# Swapping residues in an antibody Fv against a Ranunculaceae helical protein

The starting design is an antibody Fv that sits across the helices and an adjoining loop of its target, a bifunctional inhibitor/plant lipid transfer protein/seed storage helical domain-containing protein from Ranunculaceae. All structures and binding effects here are estimates from modeling, untested by experiment.

Target, possibly a single domain: MAMVAIAMVGFFISNNQVLGQPGCSGDFGLLVEPCWNFVSKQGPMVRPSQECCSSVRSVNVGCVCKYMTDKDERVLSMQKIVYVAGFCGRPLAHGSRCGSYRVP

Starting Fv: VH: QVQLQESGPGLVKPSETLSLTCTVSGYSSRNRNGWNWIRQPFGKGLEWMGYIFSSGYTRFNPSLKNRVTISRDTSKNQFSLKLSSVTAADTAVYYCARIEFLVPFDYWGQGTTVTVSS VL: DIQMTQSPSSLSASVGDRVTITCRASQDTGKHFNWYQQKPGKAPKLLIYYAYLLESGVPSRFSGSGSGTDYTFTISSLQPEDIATYFCQQGYSKPPTFGGGTKLEIK

Co-folded model of the target and the binder:
Amino acid sequence: MAMVAIAMVGFFISNNQVLGQPGCSGDFGLLVEPCWNFVSKQGPMVRPSQECCSSVRSVNVGCVCKYMTDKDERVLSMQKIVYVAGFCGRPLAHGSRCGSYRVP
Amino acid sequence: QVQLQESGPGLVKPSETLSLTCTVSGYSSRNRNGWNWIRQPFGKGLEWMGYIFSSGYTRFNPSLKNRVTISRDTSKNQFSLKLSSVTAADTAVYYCARIEFLVPFDYWGQGTTVTVSS
Amino acid sequence: DIQMTQSPSSLSASVGDRVTITCRASQDTGKHFNWYQQKPGKAPKLLIYYAYLLESGVPSRFSGSGSGTDYTFTISSLQPEDIATYFCQQGYSKPPTFGGGTKLEIK
């Protein structure tokens, strides 16, 4: 009967390299200039530009949605944000929330 | 309810580095705050110098030509400004201020005067 | 950088007067246009953001309007405590930039 001795290699990995937040990344202010015309309440829903999508891909849209306030929702359309995220390749999960809006 | 307070020397010699600290109280770090340095030369307008975002991302006014470094110490609720190679033109009141995403500069420190003189 | 032209640079008015201050940006700022009050020896205080939204605790006699490049700040009935310098600021593009200020005095 052969007993296999497994040498335990202890690894201490500093695996919580979070840039000052619980699971969020990026600077949300980077979205304003390139994306405003696609996410504000003013005007129709239209496809976002390549510049906007580059900025969307550089931030955690789920964290943007999580921290939305009533003040933000006065000027931003959560429906447009969900649409832009999906178009830019960062779709939000069905049934999740973006501020007060539930993602269809 | 957020309070900010600047601290640091009021007199700096030309060619040296200006170093200021802003202490934040009544608040803990979050992912949507930008922590800014803004200065105002005597009798003149306001100039944004740069910020550090809650994530650690930094951005600086290009007009300051890489002379600015902004850093933070989250364990002390502090962020700091370093401005290298100062001249008399850097004499100003220095403010720290907060942005919360779409709400610009909603809390300010009281300001600290820095004079650059021999 | 977006240039900000604020006018007038100073003005004097009586208690109860309507006061109007204007700012023009060198390009469209998407209503990311803000107004601050600065009393002598004090830091600026945010009054209006996103062109027309009142910050908490700001009296309703203060208002803002405008879009594109042209923005207006109004005090509907001037009060003695409104003596200050007022600044506009755009937050659309980095670096954020400020107007030159309007020094308001009471007759």

Numbering runs sequentially along each chain. H: and L: mark the binder's heavy and light chains, and unprefixed residues belong to the target.

In CDR-H3, H:Phe101 and H:Leu102 cover a largely hydrophobic patch including Phe28, Trp36 and Leu76. H:Arg32 forms a salt bridge with Asp72, and L:Glu55 with Lys71. CDR-H2 lies by Asp27 and Leu30. Each variant is made from the best design so far, the template, and compared with it.

## 1. L:Tyr50Arg

Carrying L:Tyr50Arg, the binder is predicted to attach less firmly. This CDR-L2 tyrosine rests against Trp36 and Val75, while arginine keeps only Trp36. The pose shifts, and H:Leu102 leaves Trp36. A flexible, charged side chain probably covers this nonpolar surface less well than a ring.

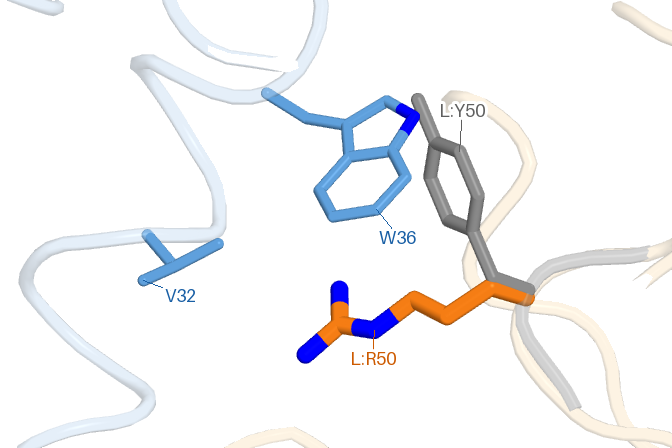
L:Tyr50Arg near Val32 and Trp36, with the old binder overlaid on the new pose; old side chains are gray, new ones orange and target residues blue. In every panel, a dashed line is a polar contact in that particular model; the text follows the consensus of the predictions, so the two can differ.

## 2. L:Tyr50Lys, L:Tyr92Trp, L:Ser93Ile

Given these swaps, the binder is expected to bind far worse. The variant cannot be placed reliably on the target, so its contacts are unknown. Neither CDR-L3 position had a steady contact before. Losing the L:Tyr50 ring is a plausible cause, but the added CDR-L3 bulk could also matter.

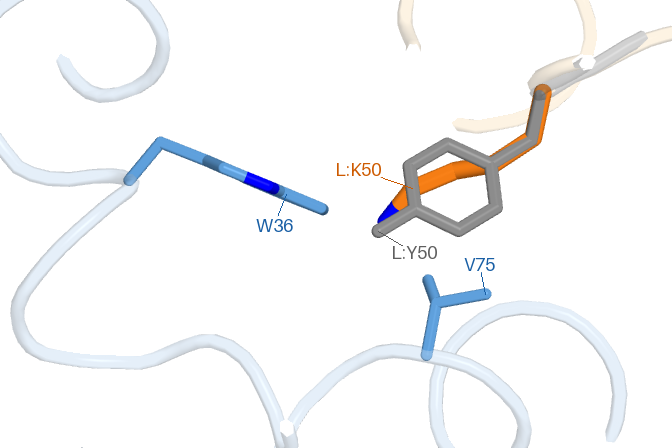
L:Tyr50Lys overlaid on the earlier pose, near Trp36 and Val75.

## 3. H:Tyr57Thr, H:Phe101Tyr, H:Val103Ile

Relative to the template, these swaps leave the predicted association about unchanged. H:Thr57 gives up Leu30 and only grazes Asp27. H:Tyr101 keeps Phe28 but loses Met68, Asp72 and Leu76, while H:Ile103 still touches Lys71. In the shifted pose, L:Tyr49 gains a hydrogen bond to Arg74, which may offset some losses. The template stays.

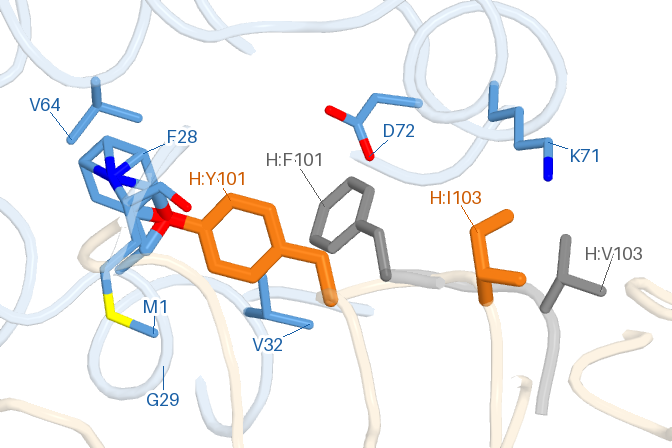
H:Phe101Tyr and H:Val103Ile, with Phe28, Val32, Lys71 and Asp72.

## 4. H:Tyr51Arg

With H:Tyr51Arg, the binder is expected to attach more firmly. Neither residue at this CDR-H2 position steadily touches the target, so direct contact cannot explain it. The pose shifts and the L:Gly30 backbone gains a hydrogen bond to Trp36, suggesting an indirect effect. This becomes the template.

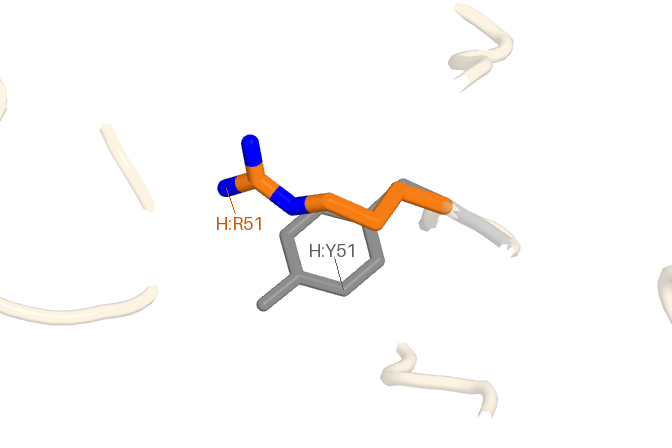
H:Tyr51Arg, with the old binder overlaid on the new pose and no target residue close enough to draw.

## 5. H:Phe53Ile, H:Ser55Asn, L:Tyr49Lys

If given this set, the binder is predicted to bind far worse. H:Ile53 keeps Asp27 but loses Gly29. H:Asn55 trades the serine's hydrogen bond to Asp27 for contact with Pro22 and Ser25. In the framework, L:Tyr49 touched Lys71 and hydrogen-bonded to Arg74, whereas lysine puts a positive charge beside Lys71. The pose moves, and any of these changes could contribute.

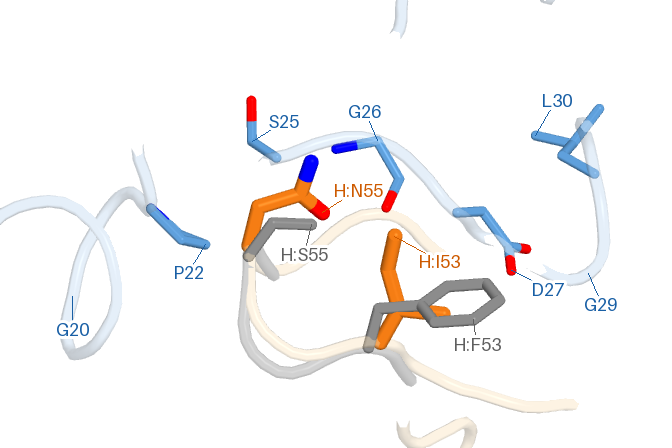
H:Ser55Asn and H:Phe53Ile among Pro22, Ser25, Asp27 and Gly29.

## 6. H:Ser54Phe

Compared with the template, H:Ser54Phe strengthens the modeled association. The serine hydrogen-bonded to the Leu19 backbone, while phenylalanine uses its own backbone to bond to Asp27. In the shifted pose, H:Asn31 gains hydrogen bonds to the backbones of Gly26 and Phe28, though H:Phe101 leaves Met68. The benefit probably comes from better seating along this target stretch. The swap carries forward.

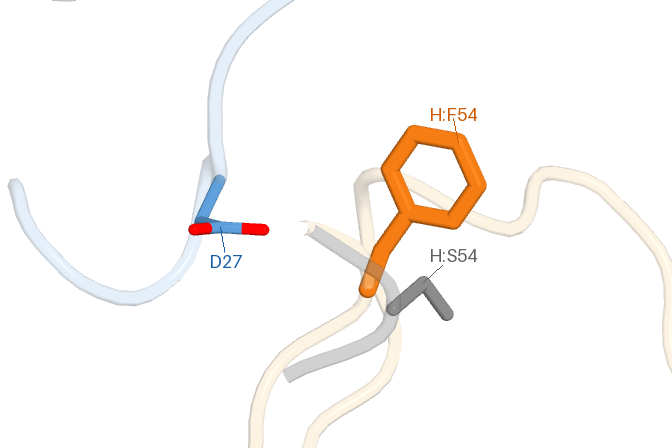
H:Ser54Phe beside Asp27, with the old binder overlaid on the new pose.

## 7. H:Ser55Asn

Carrying H:Ser55Asn alone, the binder is predicted to attach much less firmly. The serine hydrogen-bonds to Asp27 through both backbone and side chain, but asparagine merely touches Gly26. The pose shifts, and H:Asn31 loses its bonds to Gly26 and Phe28. A small hydroxyl seems to fit where a larger amide cannot, which may also account for variant 5.

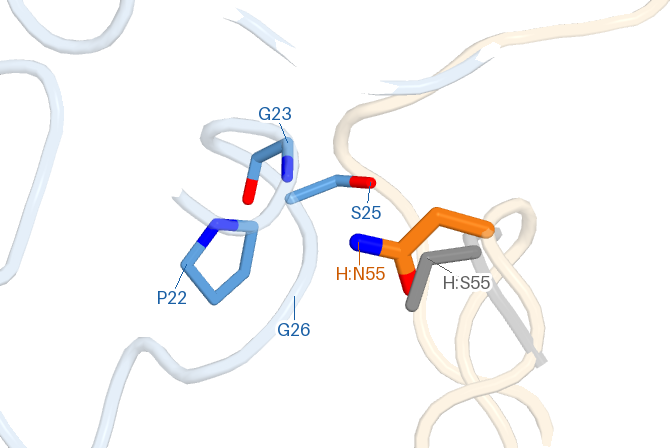
H:Ser55Asn near Pro22, Ser25 and Gly26, with the old binder overlaid on the new pose.

## 8. H:Arg32Tyr, H:Ser55Thr, H:Phe101Trp

With these swaps, the binder is expected to bind far worse. H:Tyr32 forfeits the Asp72 salt bridge and bonds to the Cys24 and Gly26 backbones. H:Trp101 keeps Phe28, exchanging Val32 and Asp72 for Val64, Met68 and Leu76. H:Thr55 retains a hydroxyl yet leaves Asp27 for Ser25, and the H:Asn31 bonds vanish as the pose shifts. Threonine's extra methyl may be too much, though no swap is isolated here.

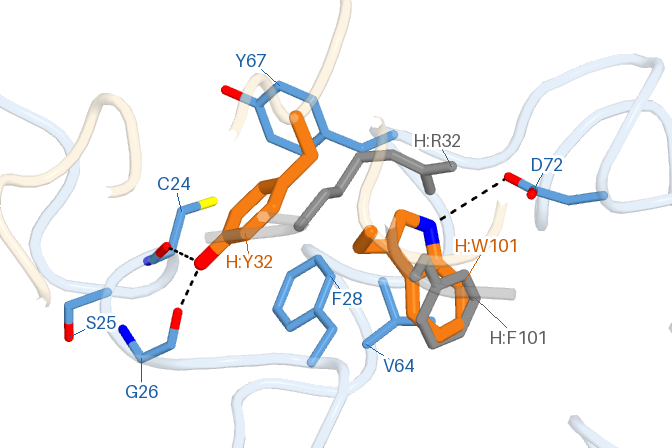
H:Phe101Trp and H:Arg32Tyr, with Cys24, Gly26, Phe28, Val64, Tyr67 and Asp72.

## 9. L:His32Lys

Against the template, L:His32Lys makes little difference to the predicted association. Both residues lie against Trp36 from CDR-L1, and lysine's long hydrocarbon stem plausibly stands in for the ring. L:Tyr49 loses Val75 and L:Lys94 loses its backbone bond to Glu33, at little apparent cost. The histidine stays.

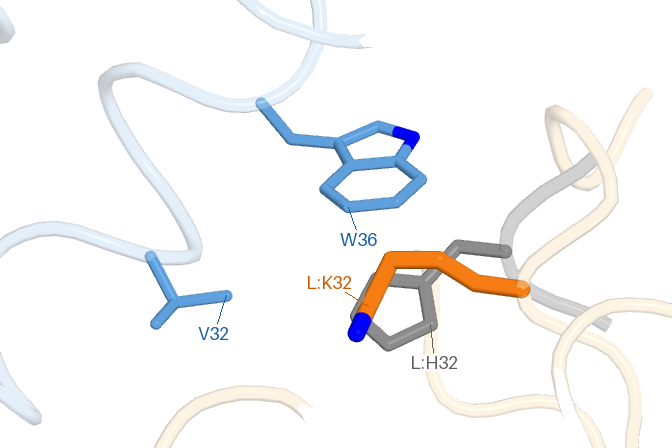
L:His32Lys beside Val32 and Trp36.

## 10. H:Tyr27Ile, H:Phe54Leu, L:Ser93Pro

Carrying this set, the binder is expected to attach less firmly. H:Ile27, like the tyrosine, has no steady contact, and H:Leu54 preserves the backbone bond to Asp27. L:Pro93 meets Val32, Glu33 and Trp36, where serine only brushed Glu33. However, its neighbors L:Tyr92 and L:Lys94 lose hydrogen bonds to Asn37 and Glu33. Proline may constrain CDR-L3 unfavorably, but the other swaps could share the blame.

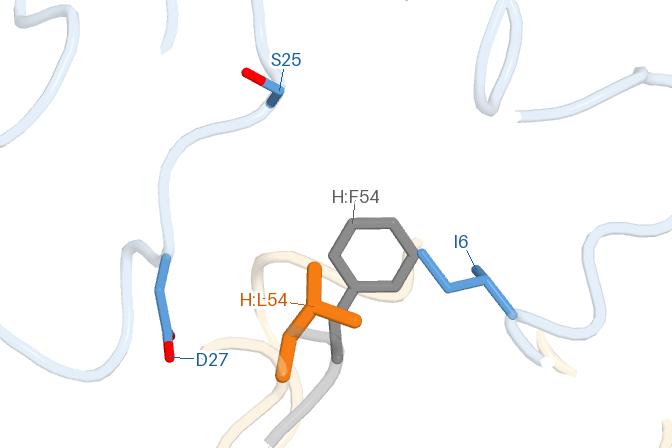
H:Phe54Leu with Ile6, Ser25 and Asp27.

## 11. L:Leu53Val

Given L:Leu53Val, the binder is predicted to bind about as well as before. Both side chains touch Arg74 from CDR-L2, so a shorter hydrophobic residue appears sufficient. The template keeps its leucine.

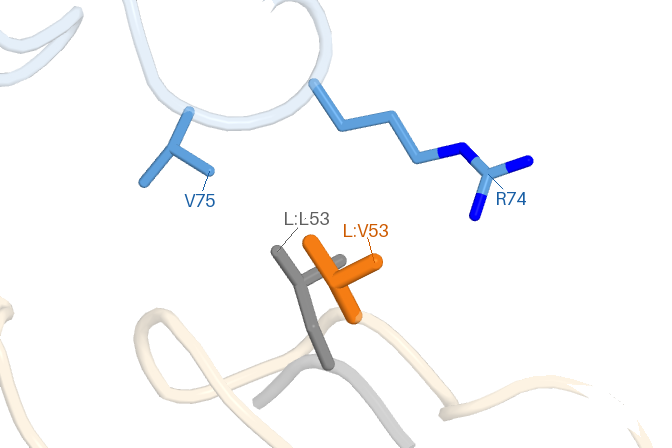
L:Leu53Val near Arg74 and Val75.

## 12. H:Ser55Asp

Relative to the template, H:Ser55Asp greatly weakens the computed association. The bonds to Asp27 disappear, and aspartate only skims Cys24, Ser25 and Gly26. Again the pose shifts and H:Asn31 lets go of Gly26 and Phe28. Repulsion from Asp27 is plausible, but neutral asparagine also fares badly, so size and hydrogen-bond geometry probably matter too.

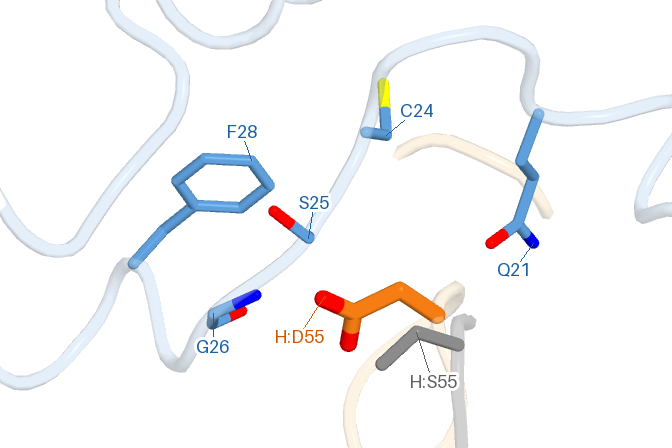
H:Ser55Asp near Cys24, Ser25 and Gly26, with the old binder overlaid on the new pose.

## 13. H:Phe53Leu, H:Phe54Asn, L:Tyr50Ser

With these swaps, the binder is predicted to attach less firmly. H:Leu53 still meets Asp27, Gly29 and Leu30, and H:Asn54 keeps the backbone bond to Asp27. L:Ser50 holds Val75 but loses Trp36, and the pose shifts. That loss fits the result of variant 1, although removing the heavy-chain rings may also cost something.

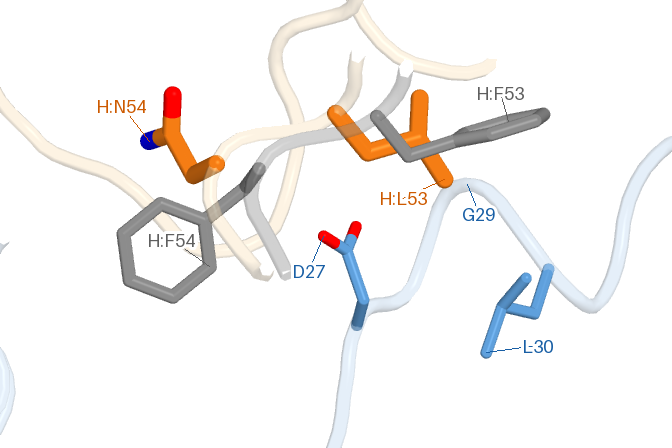
H:Phe53Leu and H:Phe54Asn by Asp27, Gly29 and Leu30.

## 14. H:Phe53Tyr, H:Tyr57Ser, H:Pro104Glu

If given this set, the binder is predicted to bind better. H:Tyr53 maintains contact with Asp27, Gly29 and Leu30. H:Ser57 trades Leu30 for a hydrogen bond to Asp27. In CDR-H3, neither H:Pro104 nor its replacement steadily touches the target, but H:Phe101 gains Leu76. The added hydroxyl bond to Asp27 is an appealing explanation, though no swap can be credited alone. All three enter the template.

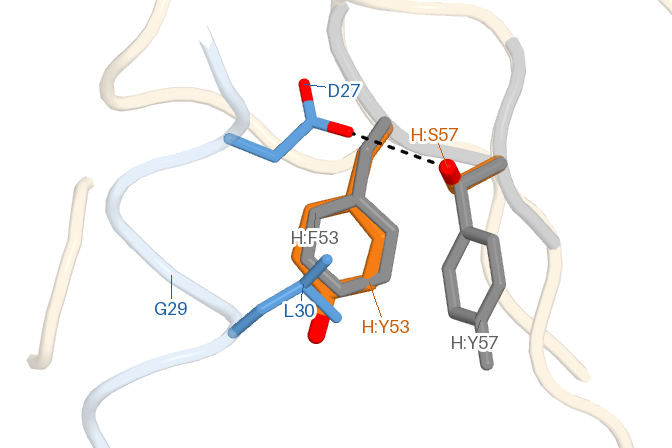
H:Phe53Tyr and H:Tyr57Ser by Asp27, Gly29 and Leu30.

## 15. L:His32Val

Compared with the template, L:His32Val sharply weakens the predicted association. Valine still touches Trp36, but H:Leu102 loses Trp36 and Leu76, and H:Tyr53 loses Asp27. H:Glu100 comes close to the like-charged Asp72, while H:Glu104 gains a salt bridge to Lys71. Since lysine is tolerated here, short, branched valine may lack the reach to support the surrounding packing.

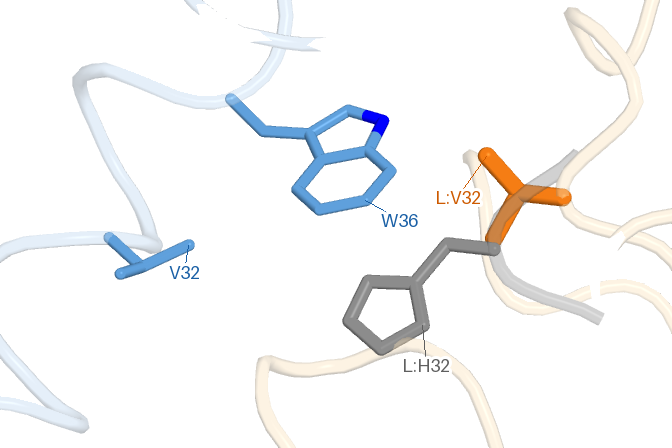
L:His32Val beside Val32 and Trp36.

## The resulting design

Variant 14 is the best overall, carrying H:Tyr51Arg, H:Phe53Tyr, H:Ser54Phe, H:Tyr57Ser and H:Pro104Glu. It is predicted to bind far better than the start, with a confidently modeled interface.

Final Fv: VH: QVQLQESGPGLVKPSETLSLTCTVSGYSSRNRNGWNWIRQPFGKGLEWMGRIYFSGSTRFNPSLKNRVTISRDTSKNQFSLKLSSVTAADTAVYYCARIEFLVEFDYWGQGTTVTVSS VL: DIQMTQSPSSLSASVGDRVTITCRASQDTGKHFNWYQQKPGKAPKLLIYYAYLLESGVPSRFSGSGSGTDYTFTISSLQPEDIATYFCQQGYSKPPTFGGGTKLEIK

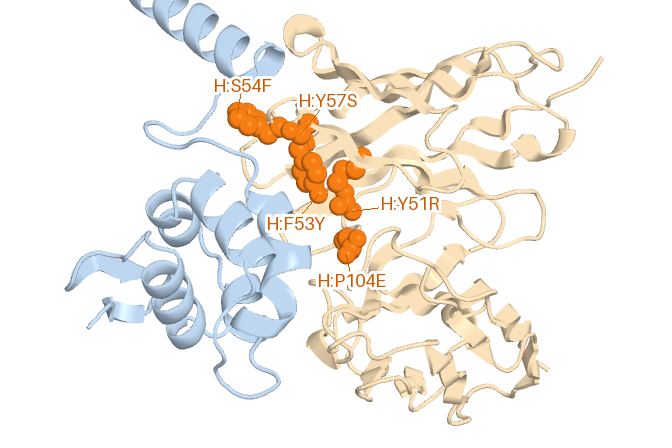
The final complex, with the target pale blue, the binder pale orange and side chains that differ from the start as orange spheres.

## What this target wants

Around Asp27, the predictions favor small hydrogen-bond donors. Serine at H:55 is the clearest requirement, supported by H:Ser57 and by H:Asn31 bonding to the nearby target backbone. Aromatics flank this network, with H:Tyr53 over Gly29 and Leu30, and H:Phe54 against Leu19 and Gly20. Arginine is favored at H:51, apparently indirectly.

On the helices, the favored design keeps hydrophobic H:Phe101 and H:Leu102 over Phe28, Val32, Trp36 and Leu76. Trp36 also appears to want tyrosine at L:50 and histidine or lysine at L:32. The salt bridges from H:Arg32 to Asp72 and L:Glu55 to Lys71 remain, though neither is tested alone.

The predictions argue against enlarging H:55, putting valine at L:32, or replacing the L:50 ring. With less certainty, they also disfavor a positive charge at L:49 and proline at L:93.